The target is a phage tail assembly chaperone-like domain-containing protein from Pseudomonas.

Target sequence: MKYFHNPQTGNVNAYEDDAPAHFISAGLVPMSDEEVQAYIQSATAPTTTKADDERKWRDAELVSLMWLRERHRDQREIGGHTTLTAEQFGELLVYIQALRDWPQSPDFPDTQHRPVAPSWIAEHTQ

Starting minibinder sequence: SFENELRGAREEELRIAKGMNIEQLYKRVKALMEMHGNYVIAALLYKRLGDKEMERISTNMARLLKGRIDVAMAELEKKEAEAAAQ

The two are predicted to dock like this:
Amino acid sequence: MKYFHNPQTGNVNAYEDDAPAHFISAGLVPMSDEEVQAYIQSATAPTTTKADDERKWRDAELVSLMWLRERHRDQREIGGHTTLTAEQFGELLVYIQALRDWPQSPDFPDTQHRPVAPSWIAEHTQ
Amino acid sequence: SFENELRGAREEELRIAKGMNIEQLYKRVKALMEMHGNYVIAALLYKRLGDKEMERISTNMARLLKGRIDVAMAELEKKEAEAAAQ
């Protein structure tokens, strides 16, 4: 794997060593092994705040959902069968947006006021 | 089984890729590579945190996406070769 820092977002991107250069996004900065280790240590540092724990929960929830959104968009673009109904996809998008906005909510980081997942989500994320 | 999930993902990807033109398929390969990299990084982070369940989930998603990339890349190369022969 080769690793890149995105200065626009602060994120790290990874590509396979043989990934052709024209698939790698423009504006990314190559990372040394030392920079990668520093990123891993910083991103996994122990937290002592409820807000930090709640952000980590939100990020994990988004990781579990990201491919469902992309799969539905791909299926719709081709036409024919979609795994999610249009109503379910609308509910998925609302939930994803609520998760993204959660750290900005006045109720954050109270776990009892988390965005509520659509009831069908568990059937499609396992 | 996971092998069945991997086979299903590859078969679905082939159907998707065959329905795309070169520009669409190029954008798809690029998006799949980005998603794959995100799950590789997530797996590294969860491994350091000791979260074996999330590490396993992230690793499995990366493996499924790798299967999709292989299929989508092969179809893109085929379409590019066909266009160049015209």
């Amino acid at each position: 794997m080769k690793y890149f820092h995105n200065p626009q977002t602060g994120n790290v991107n990874a590509y396979e060593d043989d990934a052709p250069a024209h698939f790698i996004s423009a504006g990314l900065v190559p990372m040394s092994d030392e920079e990668v280790q520093a990123y891993i240590q910083s991103a996994t540092a122990p937290t002592t705040t409820k807000a930090d724990d709640e952000r980590k929960w939100r990020d994990a929830e988004l990781v579990s959902l990201m491919w469902l959104r992309e799969r539905h968009r791909d299926q719709r673009e081709i036409g024919g069968h979609t795994t999610l109904t249009a109503e379910q996809f609308g509910e998925l998008l609302v939930y994803i947006q609520a998760l993204r906005d959660w750290p900005q909510s006045p109720d954050f980081p109270d776990t009892q006021h988390r965005p509520v997942a659509p009831s069908w989500i568990a059937e499609h994320t396992q | 089984s996971f092998e069945n999930e991997l086979r299903g993902a590859r078969e679905e990807e082939l159907r998707i890729a065959k329905g795309m033109n070169i520009e669409q398929l190029y954008k798809r390969v690029k998006a799949l590579m980005e998603m794959h990299g995100n799950y590789v990084i997530a797996a590294l982070l969860y491994k350091r945190l000791g979260d074996k369940e999330m590490e396993r989930i992230s690793t499995n998603m990366a493996r499924l996406l790798k299967g999709r990339i292989d299929v989508a890349m092969a179809e893109l190369e085929k379409k590019e070769a066909e266009a160049a022969a015209q």

All structures and binding outcomes here are computed predictions, with no measurements behind them.

Binder Lys30 rests against target Phe23, and binder Met35 against target Glu70. Do the binder substitutions p.Lys30Tyr and p.Met35Tyr compromise predicted binding?

Result: No, the variant roughly matches the starting design, which is retained. Both tyrosines keep the old partners, and binder Tyr30 adds a hydrogen bond to target Ser25, without evident net benefit.

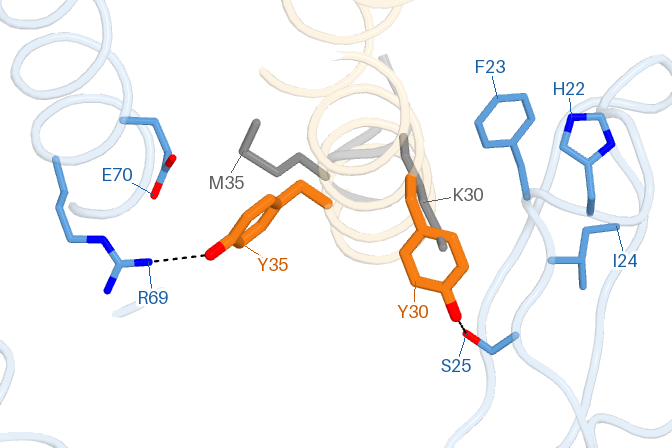
Binder p.Lys30Tyr and p.Met35Tyr, with old side chains gray, new ones orange, and target residues including Phe23, Ser25 and Glu70 blue. Dashes in these pictures mark polar contacts in a single prediction; the text goes by what most predictions agree on, which may be fewer bonds.

Binder Tyr39 hydrogen-bonds to the backbone of target Val63, while binder Leu45 touches target Ile40, Ala43 and Thr44. If we make p.Tyr39Phe and p.Leu45Tyr, do we lose predicted affinity?

Result: Yes, it falls, and the pair is dropped. Binder Phe39 lacks the hydroxyl for that bond. Binder Tyr45 hydrogen-bonds to target Asp52, but the binder shifts and its salt bridges rearrange. Either substitution could be responsible.

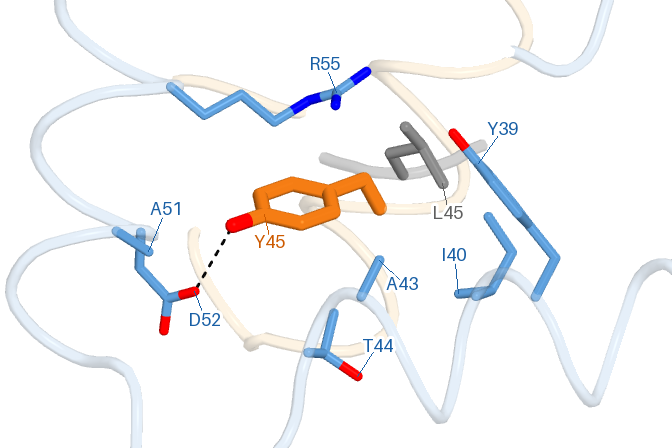
Binder p.Leu45Tyr with target Ile40, Ala43, Thr44, Asp52 and Arg55.

Binder Tyr26 contacts target His22 and Phe23, and binder Arg48 lies along target Ile40, Gln41 and Thr44. With p.Tyr26Asn and p.Arg48Glu, does the modelled binder hold on any differently?

Result: Not really, so neither is kept. Binder Asn26 only grazes the two rings, while binder Glu48 hydrogen-bonds to target Gln41 instead of Thr44. The original large side chains appear replaceable.

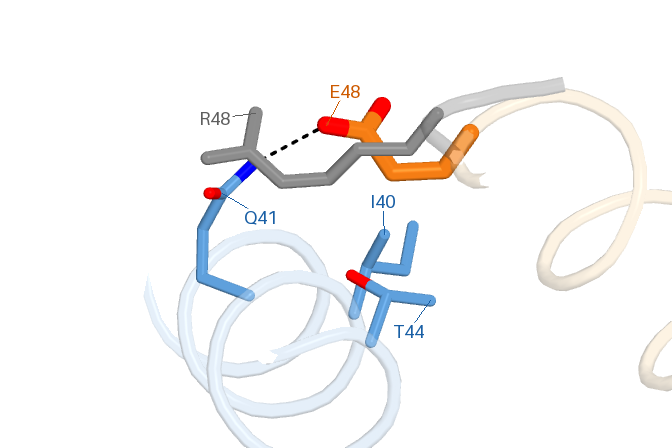
Binder p.Arg48Glu with target Ile40, Gln41 and Thr44.

Binder Gly37 brushes target Ala14, and binder Lys66 forms a salt bridge with target Glu16. Are p.Gly37Val and p.Lys66Tyr together expected to enhance or reduce affinity?

Result: They are expected to reduce it sharply and are discarded. No reliable binding arrangement emerges. Valine may crowd a space that fits glycine, and tyrosine cannot replace lysine's charge, but their effects cannot be separated.

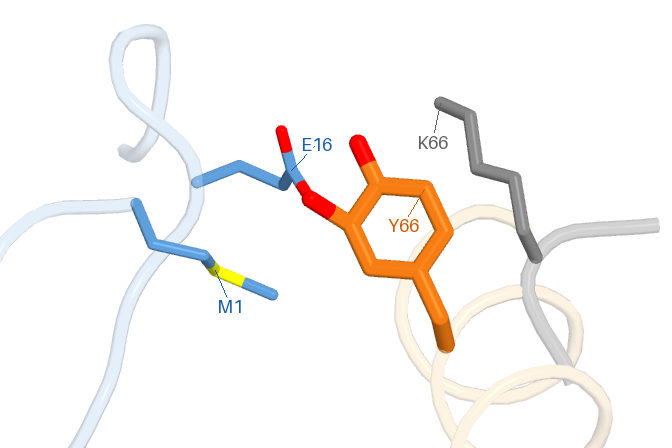
Binder p.Lys66Tyr with target Met1 and Glu16.

Binder His36 meets target Met1 and Glu16, while binder Ile41 nestles against target Tyr3, Val12, Asn13 and Ala14. Do p.His36Tyr and p.Ile41Ser compromise predicted binding?

Result: Yes, severely, and the starting design stays. The variant cannot be placed on the target with confidence. Small, polar serine plausibly leaves a hydrophobic patch on the target's strands uncovered, though the tyrosine may contribute too.

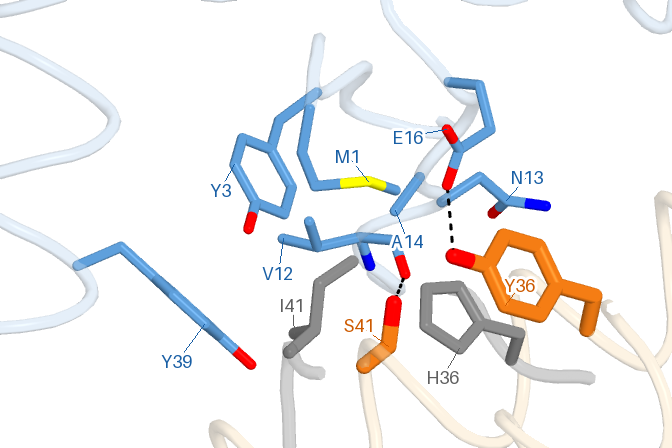
Binder p.Ile41Ser and p.His36Tyr with target Met1, Tyr3, Val12, Ala14 and Glu16.

Binder Arg15 and Met20 have no consistent target partners. If we make p.Arg15Trp and p.Met20Tyr, do we lose predicted affinity?

Result: No, it stays about level, and the pair is not adopted. Binder Trp15 reaches target Ile78, and binder Tyr20 hydrogen-bonds to target Glu77. These contacts may be too peripheral to matter.

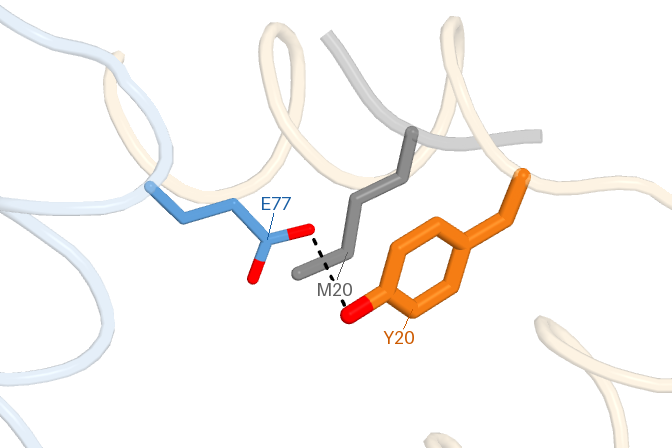
Binder p.Met20Tyr with target Glu77.

Binder Val29 leans on target Phe23, while binder Ser58 makes no lasting contact. If we swap in p.Val29Ile and p.Ser58Asn, does the predicted hold change?

Result: Not really, and the starting design remains. Binder Ile29 meets the same ring and binder Asn58 only skims target Val63, so the interface is little altered.

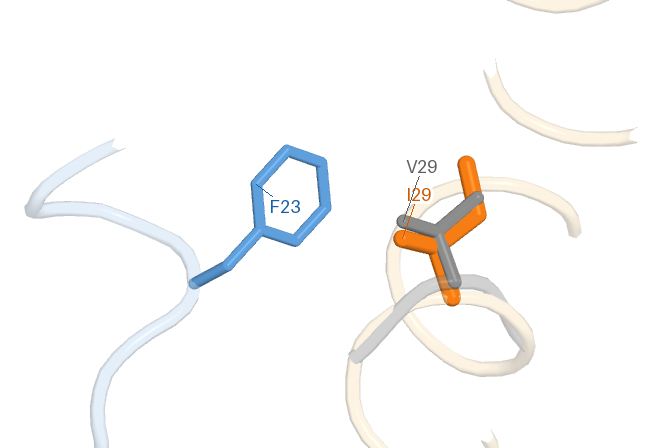
Binder p.Val29Ile with target Phe23.

Binder Glu12 forms a salt bridge with target Arg71 and a hydrogen bond with target Gln75; binder Ile16 touches target Ile78. Is combining p.Glu12Asp and p.Ile16Phe expected to enhance or reduce affinity?

Result: It is expected to do neither and is set aside. The shorter aspartate loses both polar links, while binder Phe16 covers target Glu77 and Ile78, perhaps compensating.

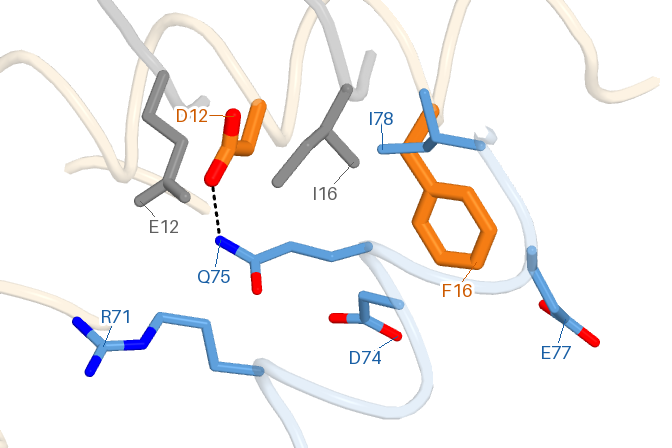
Binder p.Ile16Phe and p.Glu12Asp with target Arg71, Gln75, Glu77 and Ile78.

Binder Leu45 sits against target Ile40, Ala43 and Thr44, and binder Met54 grazes target Ala60. Do p.Leu45Trp and p.Met54Thr compromise predicted binding?

Result: Yes, greatly, so both are dropped. The binder shifts, its Trp45 retains only target Ala43, and its Thr54 finds no steady partner. Tryptophan may be too bulky here, although it is not tested alone.

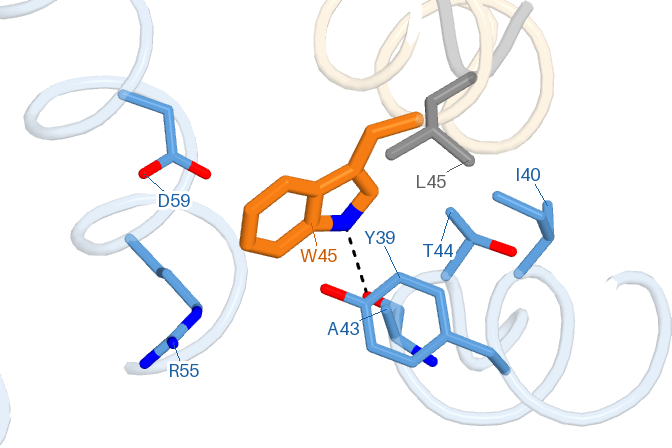
Binder p.Leu45Trp with target Ile40, Ala43 and Thr44.

Binder Ile22 has no regular contact with the target, while binder Val29 touches target Phe23. If we make p.Ile22Pro and p.Val29Ile, do we lose predicted affinity?

Result: No, it is about the same, and neither is carried forward. Binder Pro22 also lacks a partner and binder Ile29 keeps target Phe23, which may explain the tolerance.

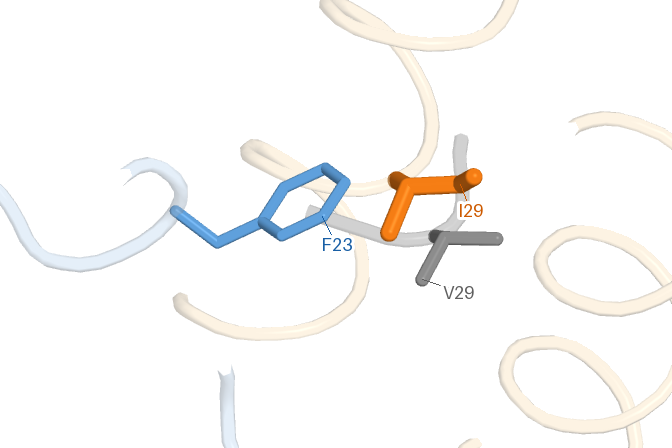
Binder p.Val29Ile beside target Phe23.

Binder Tyr26 touches target Phe23 and hydrogen-bonds to the backbone of target His22; binder Arg48 contacts target Ile40 and Gln41 and hydrogen-bonds to target Thr44. With p.Tyr26Glu and p.Arg48Asn, does the modelled binder hold on differently?

Result: Yes, it is predicted to hold on better and becomes the best design so far. Binder Asn48 hydrogen-bonds to both target Gln41 and Thr44, while binder Glu26 only brushes target Phe23. A short amide, able to donate and accept hydrogen bonds, may suit this polar spot, but the gain belongs to the pair.

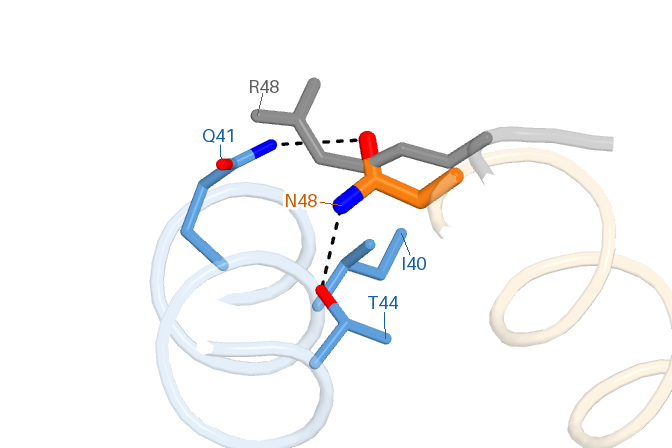
Binder p.Arg48Asn with target Ile40, Gln41 and Thr44.

Binder Val29 contacts target Phe23, and binder Met61 lies against target Trp67. Are p.Val29Ile and p.Met61Ile together expected to enhance or reduce affinity?

Result: They are expected to enhance it, and both are carried forward. Binder Ile29 keeps its partner, while binder Ile61 spans target Val63, Ser64 and Trp67. Since p.Val29Ile appears in earlier neutral variants, a snugger fit of branched Ile61 against the target helix is the likelier, though unproven, cause.

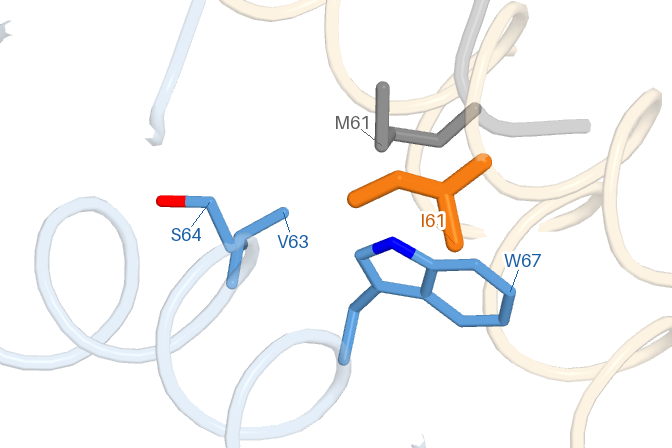
Binder p.Met61Ile with target Val63, Ser64 and Trp67.

Binder Glu12 now engages target Arg71, Gln75 and Ile78, and binder Met54 touches target Ala60 and Val63. Do p.Glu12Tyr and p.Met54Phe compromise predicted binding relative to the best design so far?

Result: Yes, heavily, and they are discarded. Binder Tyr12 trades its contacts for a hydrogen bond to target Asp74, and binder Phe54 meets target Lys56 and Ala60. Binder Tyr39 loses its bond to the target backbone and binder Ile61 leaves target Trp67, suggesting that the new rings disturb the surrounding fit.

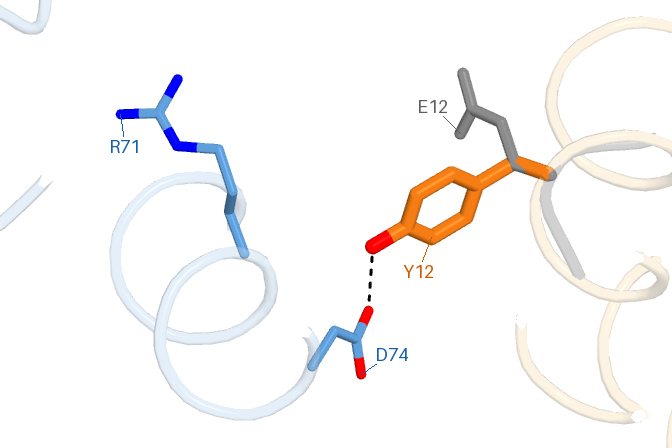
Binder p.Glu12Tyr with target Arg71 and Asp74, the old binder overlaid on the new pose.

Binder Ile57 lightly contacts target Val63, Ser64 and Thr125, and binder Ser58 skims target Val63. If we make p.Ile57Leu and p.Ser58Asp, do we lose predicted affinity?

Result: Yes, it falls, and neither is kept. The new residues find no stable partners, the binder moves, and its Glu12 loses its links to target Arg71 and Gln75. Even faint contacts may help seat the binder.

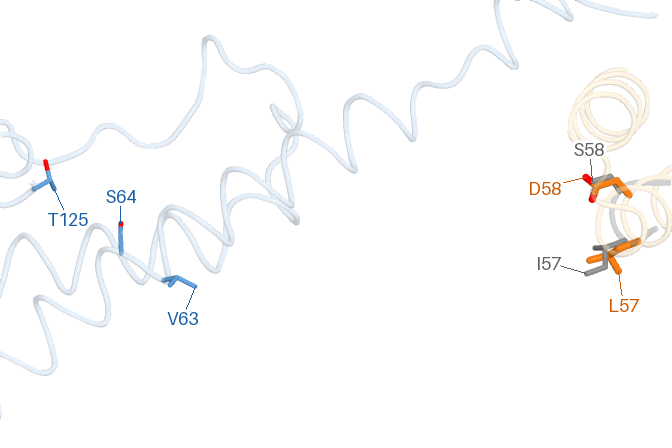
Binder p.Ile57Leu and p.Ser58Asp with target Val63, Ser64 and Thr125.

Binder Glu12 pairs with target Arg71 and Gln75, and binder Tyr39 hydrogen-bonds to the backbone of target Val63. If we swap in p.Glu12Leu and p.Tyr39Val, does the predicted hold change?

Result: Yes, it weakens greatly, and the variant is dropped. Binder Leu12 rests against target Asp74, Gln75 and Ile78, while binder Val39 scarcely reaches target Val63. Neither side chain can make the former polar bonds, a likely source of the loss.

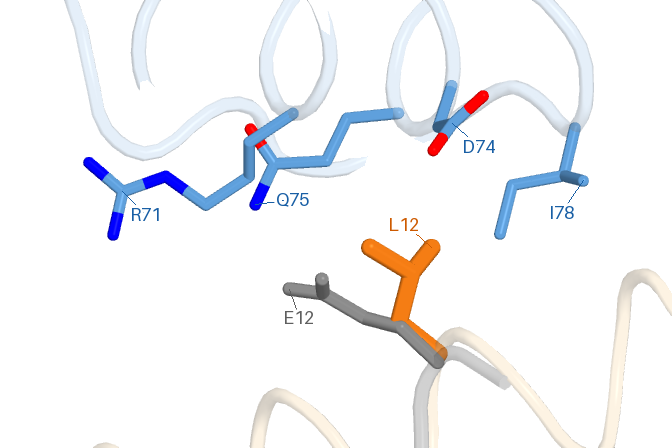
Binder p.Glu12Leu with target Arg71, Asp74, Gln75 and Ile78.

Binder Glu12 balances the charge of target Arg71, and binder Leu45 covers target Ile40, Ala43 and Thr44. Is combining p.Glu12Arg and p.Leu45Arg expected to enhance or reduce affinity?

Result: It is expected to reduce it steeply and is rejected. Binder Arg45 hydrogen-bonds to target Tyr39 and Thr44, but the binder shifts and its Arg12 has no steady contact. Repulsion from target Arg71 and a charge in a largely nonpolar site are both plausible costs.

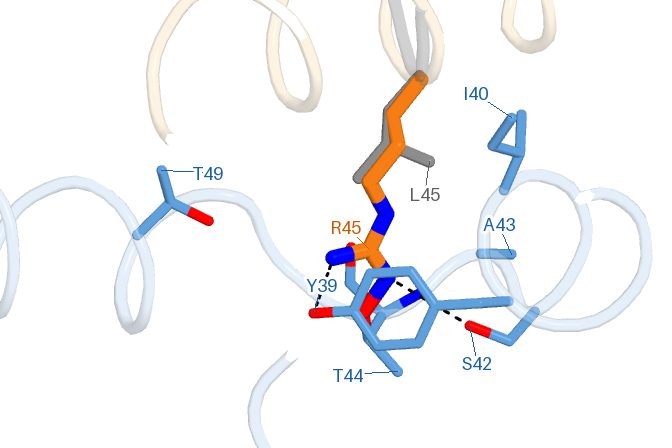
Binder p.Leu45Arg with target Tyr39, Ile40, Ala43 and Thr44, the old binder overlaid on the new pose.

Binder Leu45 touches target Ile40, Ala43 and Thr44, while binder Ile61 spans target Val63, Ser64 and Trp67. Do p.Leu45Phe and p.Ile61Met compromise predicted binding?

Result: Yes, by a wide margin, so neither stays. Binder Phe45 keeps leucine's partners and adds target Tyr39, whereas binder Met61 retains only target Trp67. This fits a preference for isoleucine at binder position 61, without clearing phenylalanine of a role.

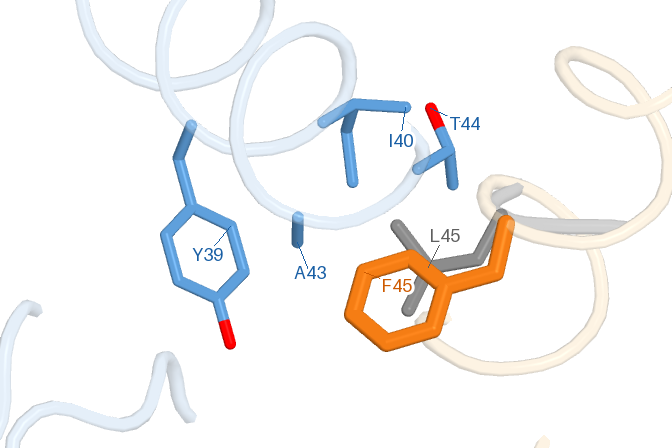
Binder p.Leu45Phe with target Tyr39, Ile40, Ala43 and Thr44.

Binder Ile41 sits among target Tyr3, Val12 and Ala14, and binder Leu44 meets target Tyr3 and Ile40. If we make p.Ile41His and p.Leu44Tyr, do we lose predicted affinity?

Result: Yes, it falls sharply, and both are discarded. Binder His41 hydrogen-bonds to target Tyr3 but leaves target Val12, and binder Tyr44 loses target Tyr3. This patch seems to prefer aliphatic side chains to polar rings.

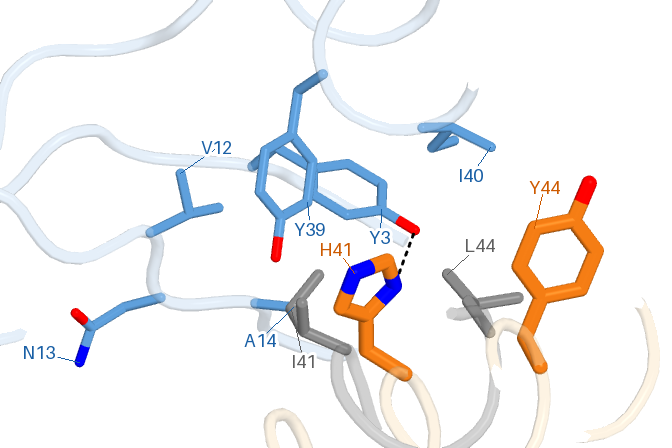
Binder p.Ile41His and p.Leu44Tyr with target Tyr3, Val12, Ala14 and Ile40.

Binder Ala9 just reaches target Arg71, and binder Leu45 contacts target Ile40, Ala43 and Thr44. With p.Ala9Val and p.Leu45Tyr, does the modelled binder hold on differently?

Result: Yes, it is predicted to hold on better, and both are kept. Binder Val9 fits against target Trp67 and Arg71, binder Glu5 gains a salt bridge to that arginine, and binder Tyr45 touches target Ala43 and Thr44. Valine may fill space that alanine leaves empty, though neither substitution is isolated. The earlier loss with p.Leu45Tyr alongside p.Tyr39Phe suggests that this tyrosine's value depends on its context.

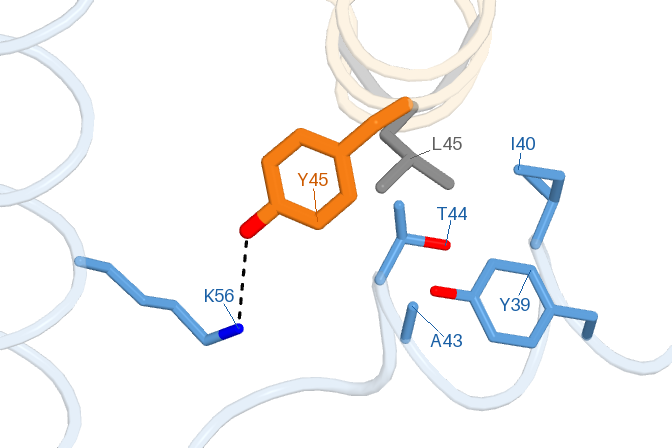
Binder p.Leu45Tyr with target Tyr39, Ile40, Ala43, Thr44 and Lys56.

The best design overall carries p.Ala9Val, p.Tyr26Glu, p.Val29Ile, p.Leu45Tyr, p.Arg48Asn and p.Met61Ile. It is predicted to bind far better than the start, with a confidently modelled interface.

Final sequence: SFENELRGVREEELRIAKGMNIEQLEKRIKALMEMHGNYVIAALYYKNLGDKEMERISTNIARLLKGRIDVAMAELEKKEAEAAAQ

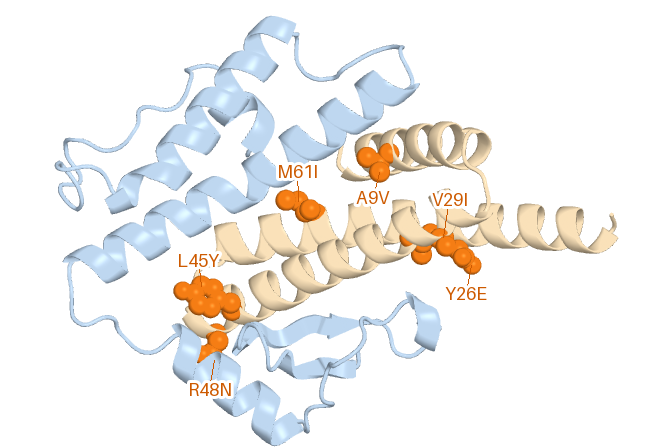
The final complex, with the target pale blue, the binder pale orange, and side chains that differ from the start as orange spheres.

What does this target want from a binder?

The predictions favor compact hydrophobic side chains on its nonpolar patches: binder Ile41 and Leu44 around target Tyr3, and binder Ile61 and Val9 around target Trp67. Target Phe23 accepts either valine or isoleucine at binder position 29. Around these patches, they favor well-placed polar groups: binder Asn48 facing target Gln41 and Thr44, the hydroxyl of binder Tyr39 at the backbone of target Val63, binder Glu5 and Glu12 near target Arg71, and binder Lys66 opposite target Glu16.

Because substitutions come in pairs, the warnings are tentative. The predictions disfavor variants with polar residues at binder position 41, valine replacing binder Gly37, loss of binder Tyr39, or tyrosine, leucine or arginine at binder position 12. At binder position 45, leucine serves and tyrosine can, while tryptophan, arginine and phenylalanine appear only in variants predicted to bind much more weakly.